User: The target is the Retrotrans gag domain-containing protein from Abeliophyllum distichum.

Target sequence: MGARTRSTPKERLISIKQGRTETLRSYMDRFSKRIVEVDKISDDAALMAVLSGLRTRTRFWWSVHEDGPATYQDFLVRAKKHIGAEEATSDQENDRPDRKDSTKGKEKDLKN

Starting nanobody, numbered sequentially along the chain: QVQLQESGGGLVQAGGSLRLSCAASGRTNNKLIMGWFRQAPGKEREFVAAVIFILDKTYNADSVKGRFTISRDNAKNTVSLQMNSLKPEDTAVYYCAANLFGDDFTSLFRYWGQGTQVTVSS

In silico complex, binder last:
């Protein structure tokens, strides 16, 4: 009897999504914690799962979509490099408290 | 192409410590991941701890967090699992598992050792 759609290890991995303000390191830690608990997953499936959860339109997202890693292993190399770069520039480059963002309040509650 | 051999298992009293080691031989360059799983009688095999080498990052199951520490030995392709504050529920066969960069895999852990028994008596 086929028990599909139940929370398989692969389905649990695909459900891990990088949050809007979540760093790549944090996402990778959450994903990695889950994937090491899986003992049956192919490289292709691991790669698809980790890519599907990336926050879109970030610098890293564009990097992996312009020149996609061929394997999950290659993705890990790329992710480590990007995390290092992010942490070397850990100033809050986009979430500045003094940025004026209360001008309308009408349409902005739909942003991302 | 990779052989894994566990050592360090045995009988220990609750509250005690053991250190497991896993030696890898054969084609062992470019390791991707190594780790430990365990299986108690009548239970499914469960994850204990692992290291992802490129990230230099270790991961522990919640049930052993703070008590077990995985580390790697630079002298040889070995990882160790230091198990402190052992409880009777830690009794199980412990398996070393690994995979390499470049291997196509149908599971994240492709290679498995034969296991070593850990028994924690009360």
């Amino acid at each position: 009897m086929g028990a599909r759609t139940r929370s398989t290890p692969k389905e649990r991995l695909i459900s891990i999504k990088q949050g809007r303000t979540e760093t790549l390191r944090s996402y990778m830690d959450r994903f990695s914690k889950r994937i090491v608990e899986v003992d049956k997953i192919s490289d292709d499936a691991a790669l698809m799962a980790v890519l599907s959860g990336l926050r879109t339109r970030t610098r890293f997202w564009w990097s992996v979509h312009e020149d996609g890693p061929a394997t999950y292993q290659d993705f890990l190399v790329r992710a480590k490099k990007h995390i290092g770069a992010e942490e070397a520039t850990s100033d809050q480059e986009n979430d500045r408290p003094d940025r004026k963002d209360s001008t309308k309040g009408k349409e902005k509650d739909l942003k991302n | 192409q990779v052989q894994l051999q566990e050592s360090g298992g045995g009988l220990v009293q609750a509250g005690g410590s053991l250190r497991l080691s896993c030696a890898a031989s054969g084609r062992t360059n470019n390791k991707l991941i190594m780790g430990w799983f365990r299986q108690a009688p009548g239970k499914e095999r469960e994850f204990v701890a692992a290291v992802i080498f490129i990230l230099d990052k270790t991961y522990n199951a919640d049930s052993v967090k703070g008590r077990f520490t995985i580390s790697r030995d630079n002298a040889k392709n070995t990882v160790s699992l230091q198990m402190n504050s052992l409880k009777p529920e830690d009794t199980a066969v412990y398996y070393c598992a690994a995979n390499l960069f470049g291997d196509d895999f149908t599971s994240l852990f492709r290679y498995w050792g034969q296991g070593t028994q850990v028994t924690v008596s009360s």

Advisor: All structures and outcomes here are computed by a model, and none is a measurement.

User: The first variant combines I54E and L108I. In CDR2, I54 rests on the target's L76, V77 and K80, with a backbone hydrogen bond to K80. In CDR3, L108 meets target I35. What happens?

Advisor: Predicted affinity falls sharply, and the model cannot place the binder reliably. A charge against L76 and V77 may be costly, though either mutation could be responsible.

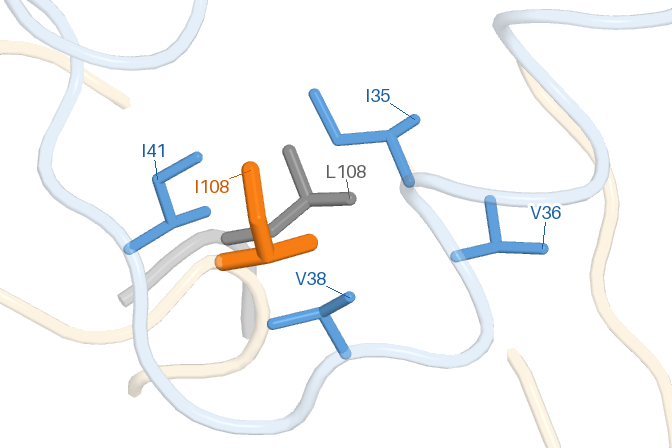
L108I is shown near target I35, V36, V38 and I41, with the old side chain gray, the new one orange and target residues blue. Dashes in these pictures mark polar contacts in a single prediction; the text follows the consensus of the predictions, so the two can differ.

User: What about F101L? This CDR3 ring lies against target Q73 and V77.

Advisor: It is a predicted loss, with no dependable pose. Perhaps the smaller leucine covers that surface less well.

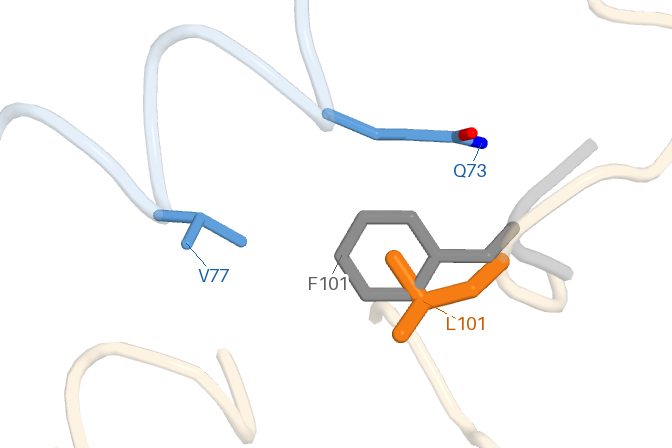
F101L is shown with target Q73 and V77.

User: And I33V, in CDR1, where the isoleucine only grazes target V36?

Advisor: That brings a large predicted gain and becomes the baseline. V33 has no consistent target contact, so the interface offers no clear explanation.

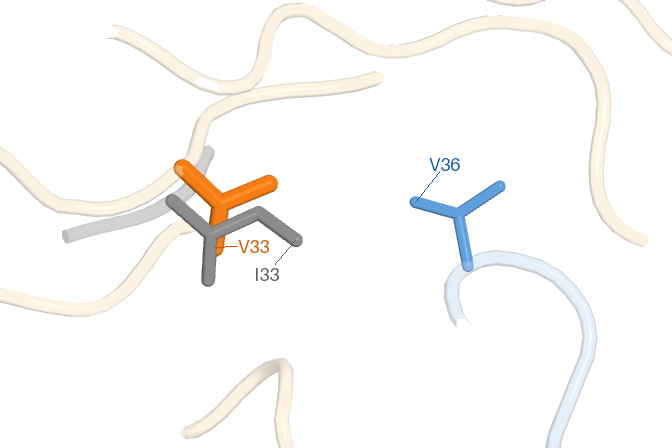
I33V is shown beside target V36.

User: With V33 in place, how does F101L do? The ring still meets target Q73 and V77.

Advisor: It underperforms badly in silico. L101 touches Q73 but not V77, and binder D103 loses its backbone hydrogen bond to Q73. The ring's reach seems to matter in this setting.

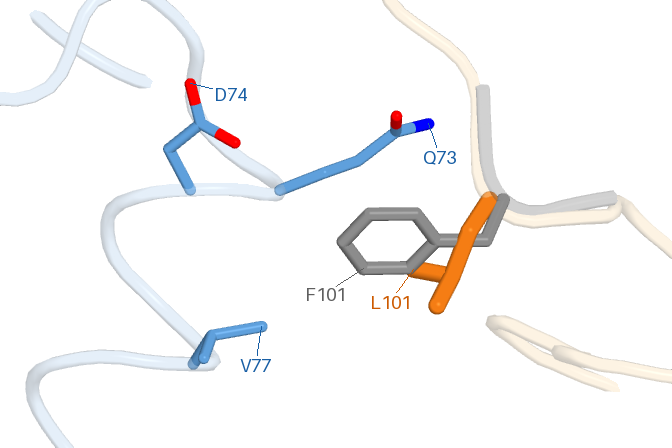
F101L is shown among target Q73, D74 and V77.

User: Next is F105L in CDR3. F105 sits against target S42, D43 and Q73, and pairs backbone to backbone with D43.

Advisor: The calculation strongly disfavors it. L105 keeps only its contacts with D43, while the binder loses backbone hydrogen bonds from D103 to target Q73 and from T106 to target I41. The broad ring probably helps seat the surrounding loop.

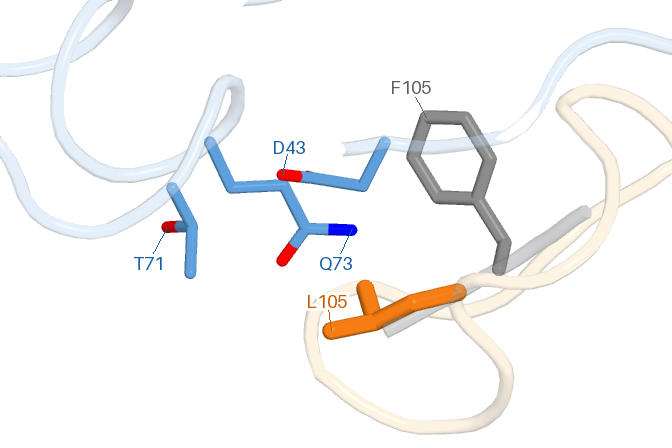
F105L is shown near target D43, T71 and Q73, with the old binder laid onto the new pose.

User: How about K31L with D104G? K31, in CDR1, has no regular target contact, and D104, in CDR3, lies near the target's like-charged D43.

Advisor: Predicted affinity rises, and both join the baseline. L31 also makes no lasting contact, and G104 just brushes target Q73. Binder F37 now meets target D39 and F105 reaches Y72, although binder R45 nears the like-charged K40 and T106 loses its backbone bond to I41. Relief of repulsion from D43 is a plausible reason, but the mutations are not tested separately.

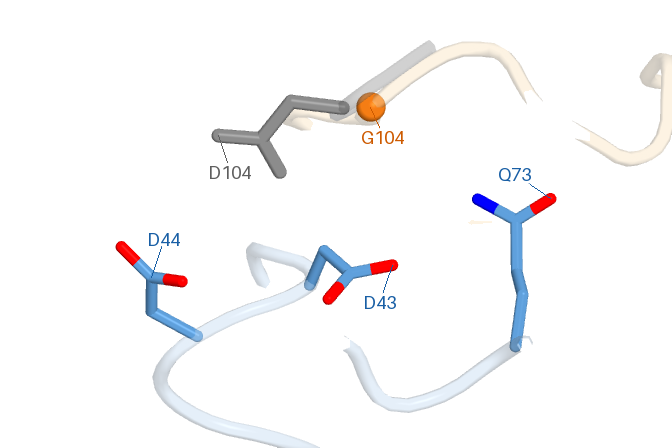
D104G is shown with target D43, D44 and Q73.

User: Now L32V and G104E. L32, in CDR1, leans on target Q73, which G104 touches lightly.

Advisor: The pair is much less likely to bind, by the model, and has no trustworthy pose. Returning an acid near target D43 may restore the repulsion, and the shorter valine could also contribute.

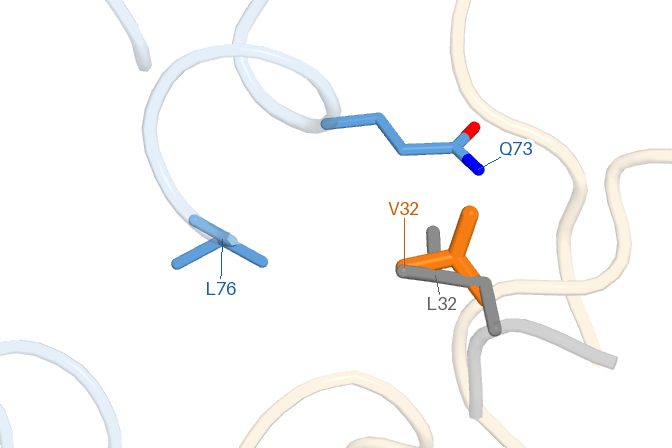
L32V is shown near target Q73 and L76.

User: What if K57R is combined with F101L? K57, in CDR2, forms a salt bridge with target D29, and F101 now touches only Q73.

Advisor: This variant outperforms the baseline in silico, and both mutations carry forward. R57 keeps the bridge and lies along target R25 despite their like charges, as flat guanidinium groups can. L101 still meets Q73. Binder L55 gains target L76, while F105 leaves Q73 and S107 leaves D39. With the V77 contact already gone, losing the ring may cost less than before, though neither mutation can be credited alone.

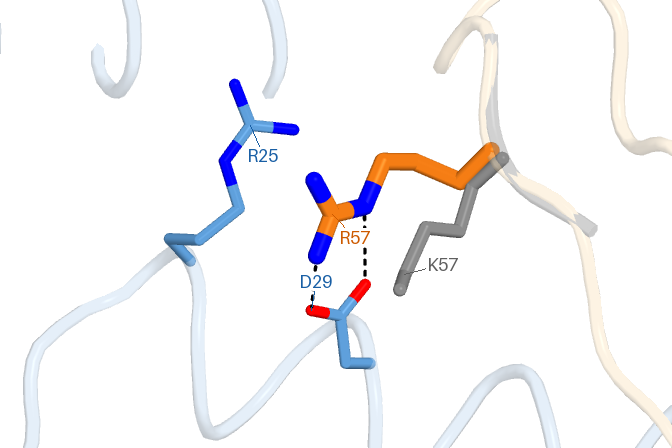
K57R is shown with target R25 and D29.

User: Then I54W and L108Y? I54 contacts target L76 and V77. L108 nestles against I35, V36 and D39, with backbone hydrogen bonds to D39.

Advisor: The result is a large predicted loss. W54 spreads over target M28, L76, A79 and K80, while Y108 keeps I35 and V36 but lets go of D39. Binder Y59, L100 and F105 add contacts, but L55 loses target L76 and D62 loses its salt bridge to K33. The bulkier rings may shift the binder out of its fit.

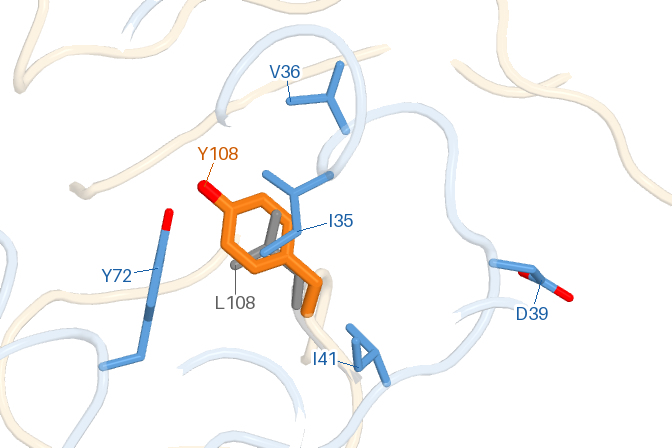
L108Y is shown among target I35, V36, D39, I41 and Y72.

User: What does F109T do? This CDR3 residue covers target V36 and D39 and has a backbone hydrogen bond to D39.

Advisor: Predicted affinity drops steeply, and the binder's placement becomes uncertain. A small polar threonine probably cannot replace the ring over hydrophobic V36.

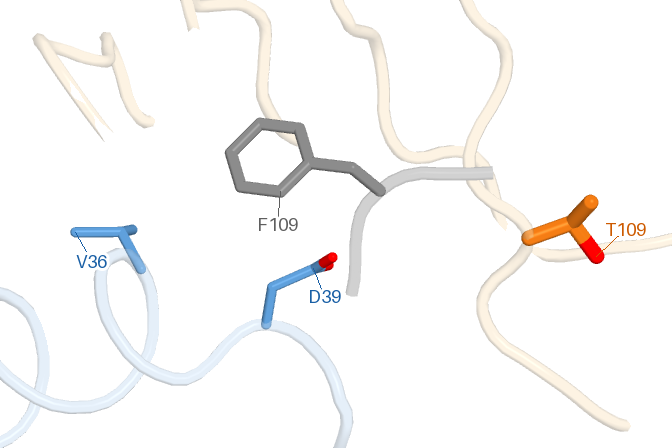
F109T is shown near target V36 and D39, with the variant laid onto the earlier design's pose.

User: Consider L32R with R57Y. L32 touches target Q73, and R57 bridges to D29 while lying along R25.

Advisor: The calculation heavily disfavors the pair and settles on no reliable pose. Tyrosine cannot form a salt bridge, and arginine may crowd the space beside Q73, but their effects cannot be separated.

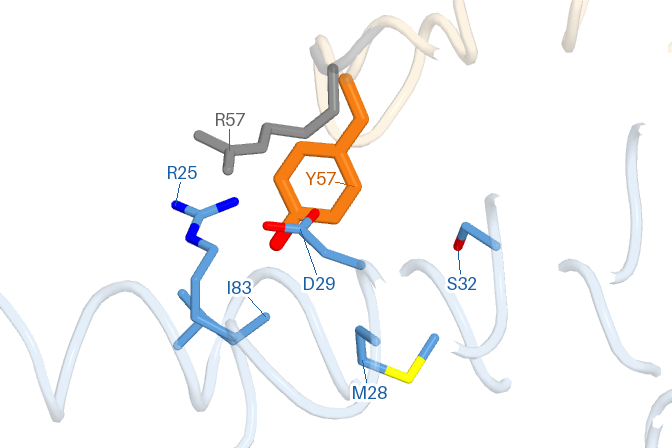
R57Y is shown near target R25, M28, D29, S32 and I83, with the variant laid onto the earlier design's pose.

User: And T106V in CDR3, where the threonine skims target I41 and S42?

Advisor: Predicted affinity is essentially unchanged, so T106 stays. Valine has a similar shape and skims the same residues, suggesting that the hydroxyl contributes little.

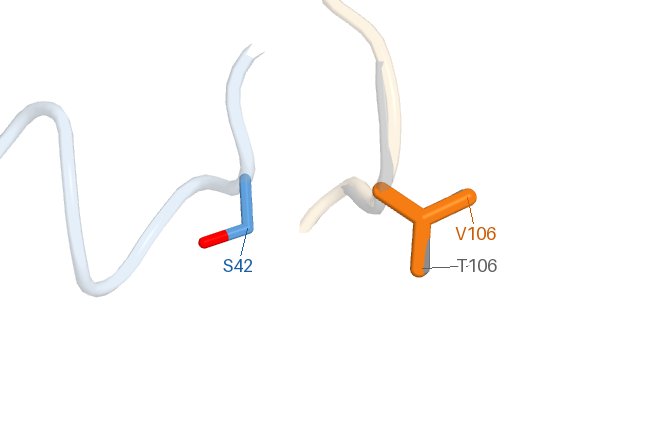
T106V is shown beside target S42.

User: What about two acids, L32D and R57E? Again, L32 meets target Q73, and R57 contacts R25 and D29.

Advisor: They come out about level in silico, and the baseline stands. D32 hydrogen-bonds to Q73, and E57 bridges to R25 while sitting near the like-charged D29. Binder L55, F105 and S107 gain contacts, but Y59 and G102 lose hydrogen bonds to target D29 and Q73. Because the target offers both charges here, position 57 can apparently trade one partner for the other.

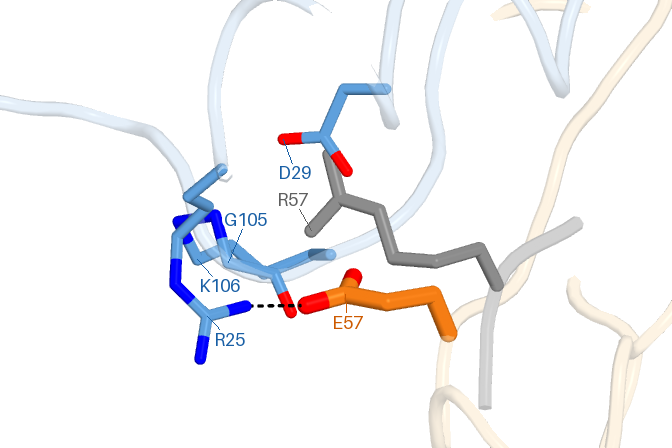
R57E is shown with target R25, D29, G105 and K106.

User: How does Y59F fare? This CDR2 tyrosine hydrogen-bonds to target D29 and rests on D29, S32 and K33.

Advisor: The calculation has no real preference, so Y59 remains. F59 lies against the same residues without the hydrogen bond, which suggests the ring matters more than the hydroxyl.

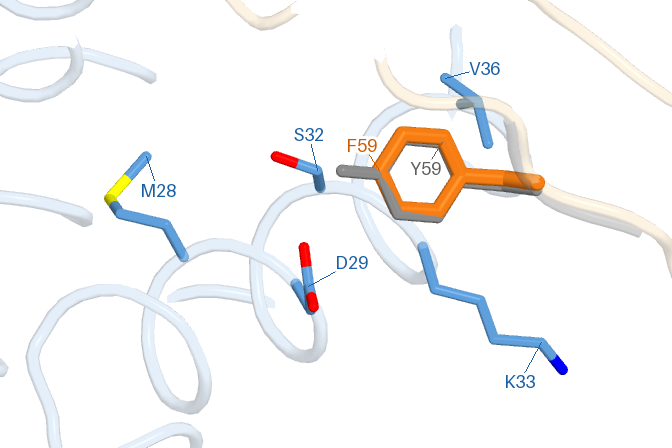
Y59F is shown among target M28, D29, S32, K33 and V36.

User: Next come G102A and F109H in CDR3. The backbone of G102 hydrogen-bonds to target Q73, while F109 covers V36 and D39 and bonds to D39 through its backbone.

Advisor: This variant is far less likely to bind, by the model, and its pose is unresolved. A more polar ring may suit V36 poorly, echoing F109T, and alanine may restrict a turn that glycine allows.

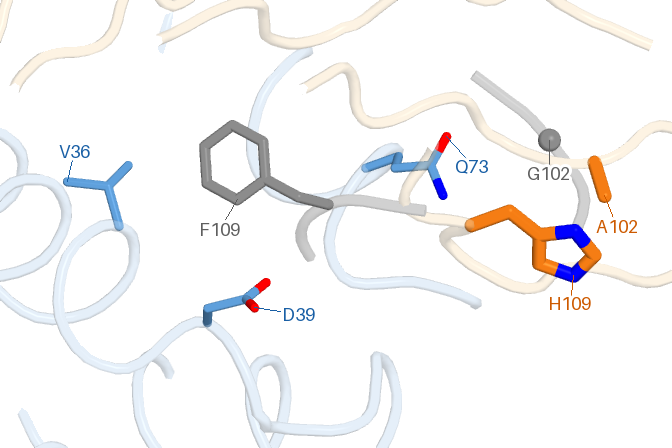
F109H and G102A are shown near target V36, D39 and Q73, with the variant laid onto the earlier design's pose.

User: And L55Q, in CDR2, where the leucine touches target L76?

Advisor: There is no appreciable predicted change, and L55 is kept. Q55 still reaches L76, and binder I54 gains a backbone hydrogen bond to target K80. The position seems not to require a hydrophobic side chain.

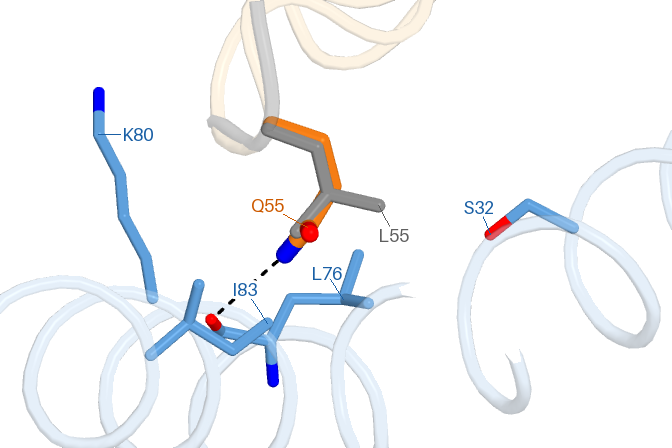
L55Q is shown with target S32, L76, K80 and I83.

User: What about L55I with F105L? L55 meets target L76. F105 now spans I41, S42, D43 and Y72, keeping its backbone pairing with D43.

Advisor: It underperforms by a wide margin in silico, with no credible pose. F105L is the likelier cause, since it is costly alone on an earlier baseline, though L55I may add to it.

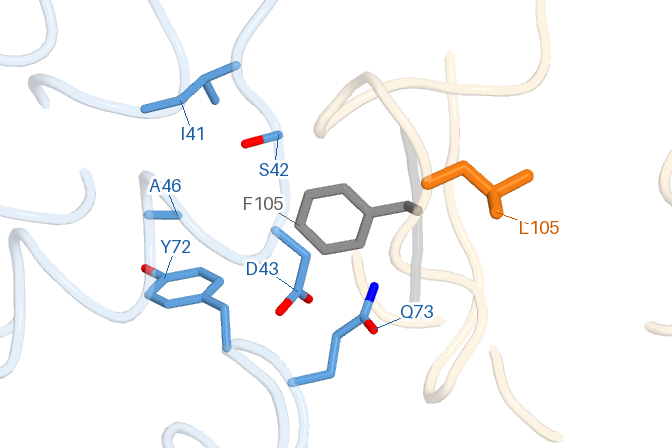
F105L is shown among target I41, S42, D43, A46, Y72 and Q73.

User: Then R57L and L101S? R57 engages target R25 and D29, and L101 lies against Q73.

Advisor: Predicted affinity falls a long way. L57 hardly reaches R25 or D29. S101 touches and hydrogen-bonds to Q73, and binder I54 gains contacts with target Q73 and K80. These apparently do not make up for the missing salt bridge, the smaller side chain at 101, or both.

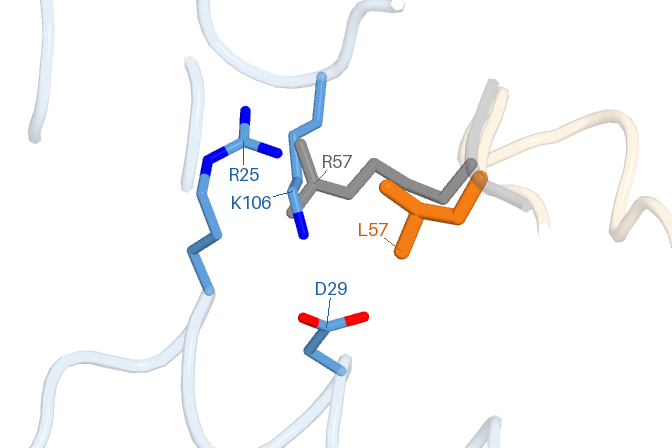
R57L is shown near target R25, D29 and K106.

User: How about R57E with F105T? R57 contacts target R25 and D29, and F105 spans I41, S42, D43 and Y72.

Advisor: That is a large predicted loss. E57 again bridges to R25 near D29, while T105 retains only the backbone pairing with D43. Binder R45, I54 and N60 gain polar contacts, but L108 loses its hold on target D39. Since R57E is tolerated alongside L32D, removing the ring is the more probable cause.

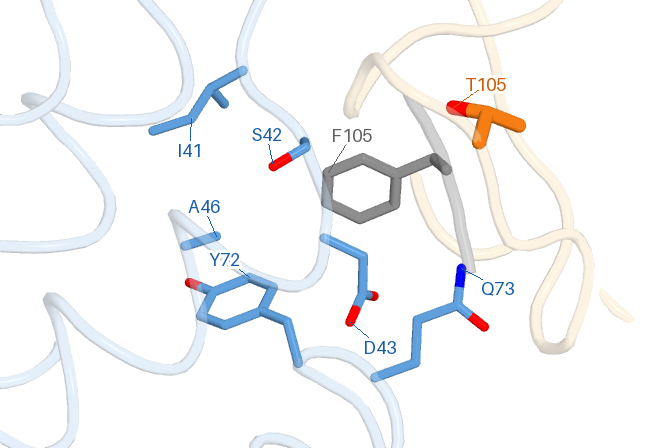
F105T is shown among target I41, S42, D43, A46, Y72 and Q73.

User: Which design is best overall, and what does this target want from a binder?

Advisor: The best carries K31L, I33V, K57R, F101L and D104G. It far outperforms the start in silico, and its interface is modelled with confidence.

Final sequence: QVQLQESGGGLVQAGGSLRLSCAASGRTNNLLVMGWFRQAPGKEREFVAAVIFILDRTYNADSVKGRFTISRDNAKNTVSLQMNSLKPEDTAVYYCAANLLGDGFTSLFRYWGQGTQVTVSS

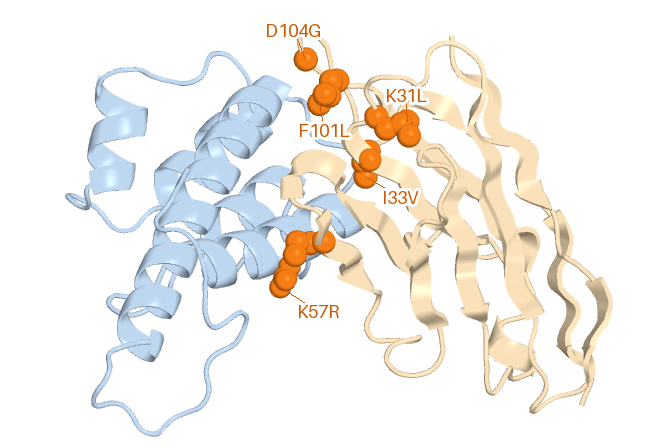
The whole final complex is shown with the target pale blue, the binder pale orange and the side chains that differ from the start as orange spheres.

The predictions favor hydrophobic cover around target V36, supplied by binder F47, A50, I52, L108 and F109. Phenylalanine is preferred at binder 109, and at 105, where it spans target I41, S42, D43 and Y72. Backbone hydrogen bonds tie CDR3 to target D39, D43 and Q73.

In CDR2, the calculation favors a charged residue at 57 that can pair with target D29 or R25, and accepts either tyrosine or phenylalanine at 59. Binder I54 covers target L76 and V77, and framework D62 bridges to K33. Valine is favored over isoleucine at binder 33 for reasons the contacts leave open, while 55 and 106 tolerate some change in polarity. Leucine at 101 depends on its context.

The predictions argue against smaller or more polar replacements for F105 and F109. On weaker evidence from paired mutations, they also discourage an acid at binder 104, an uncharged residue at 57, and departures from I54 and L108.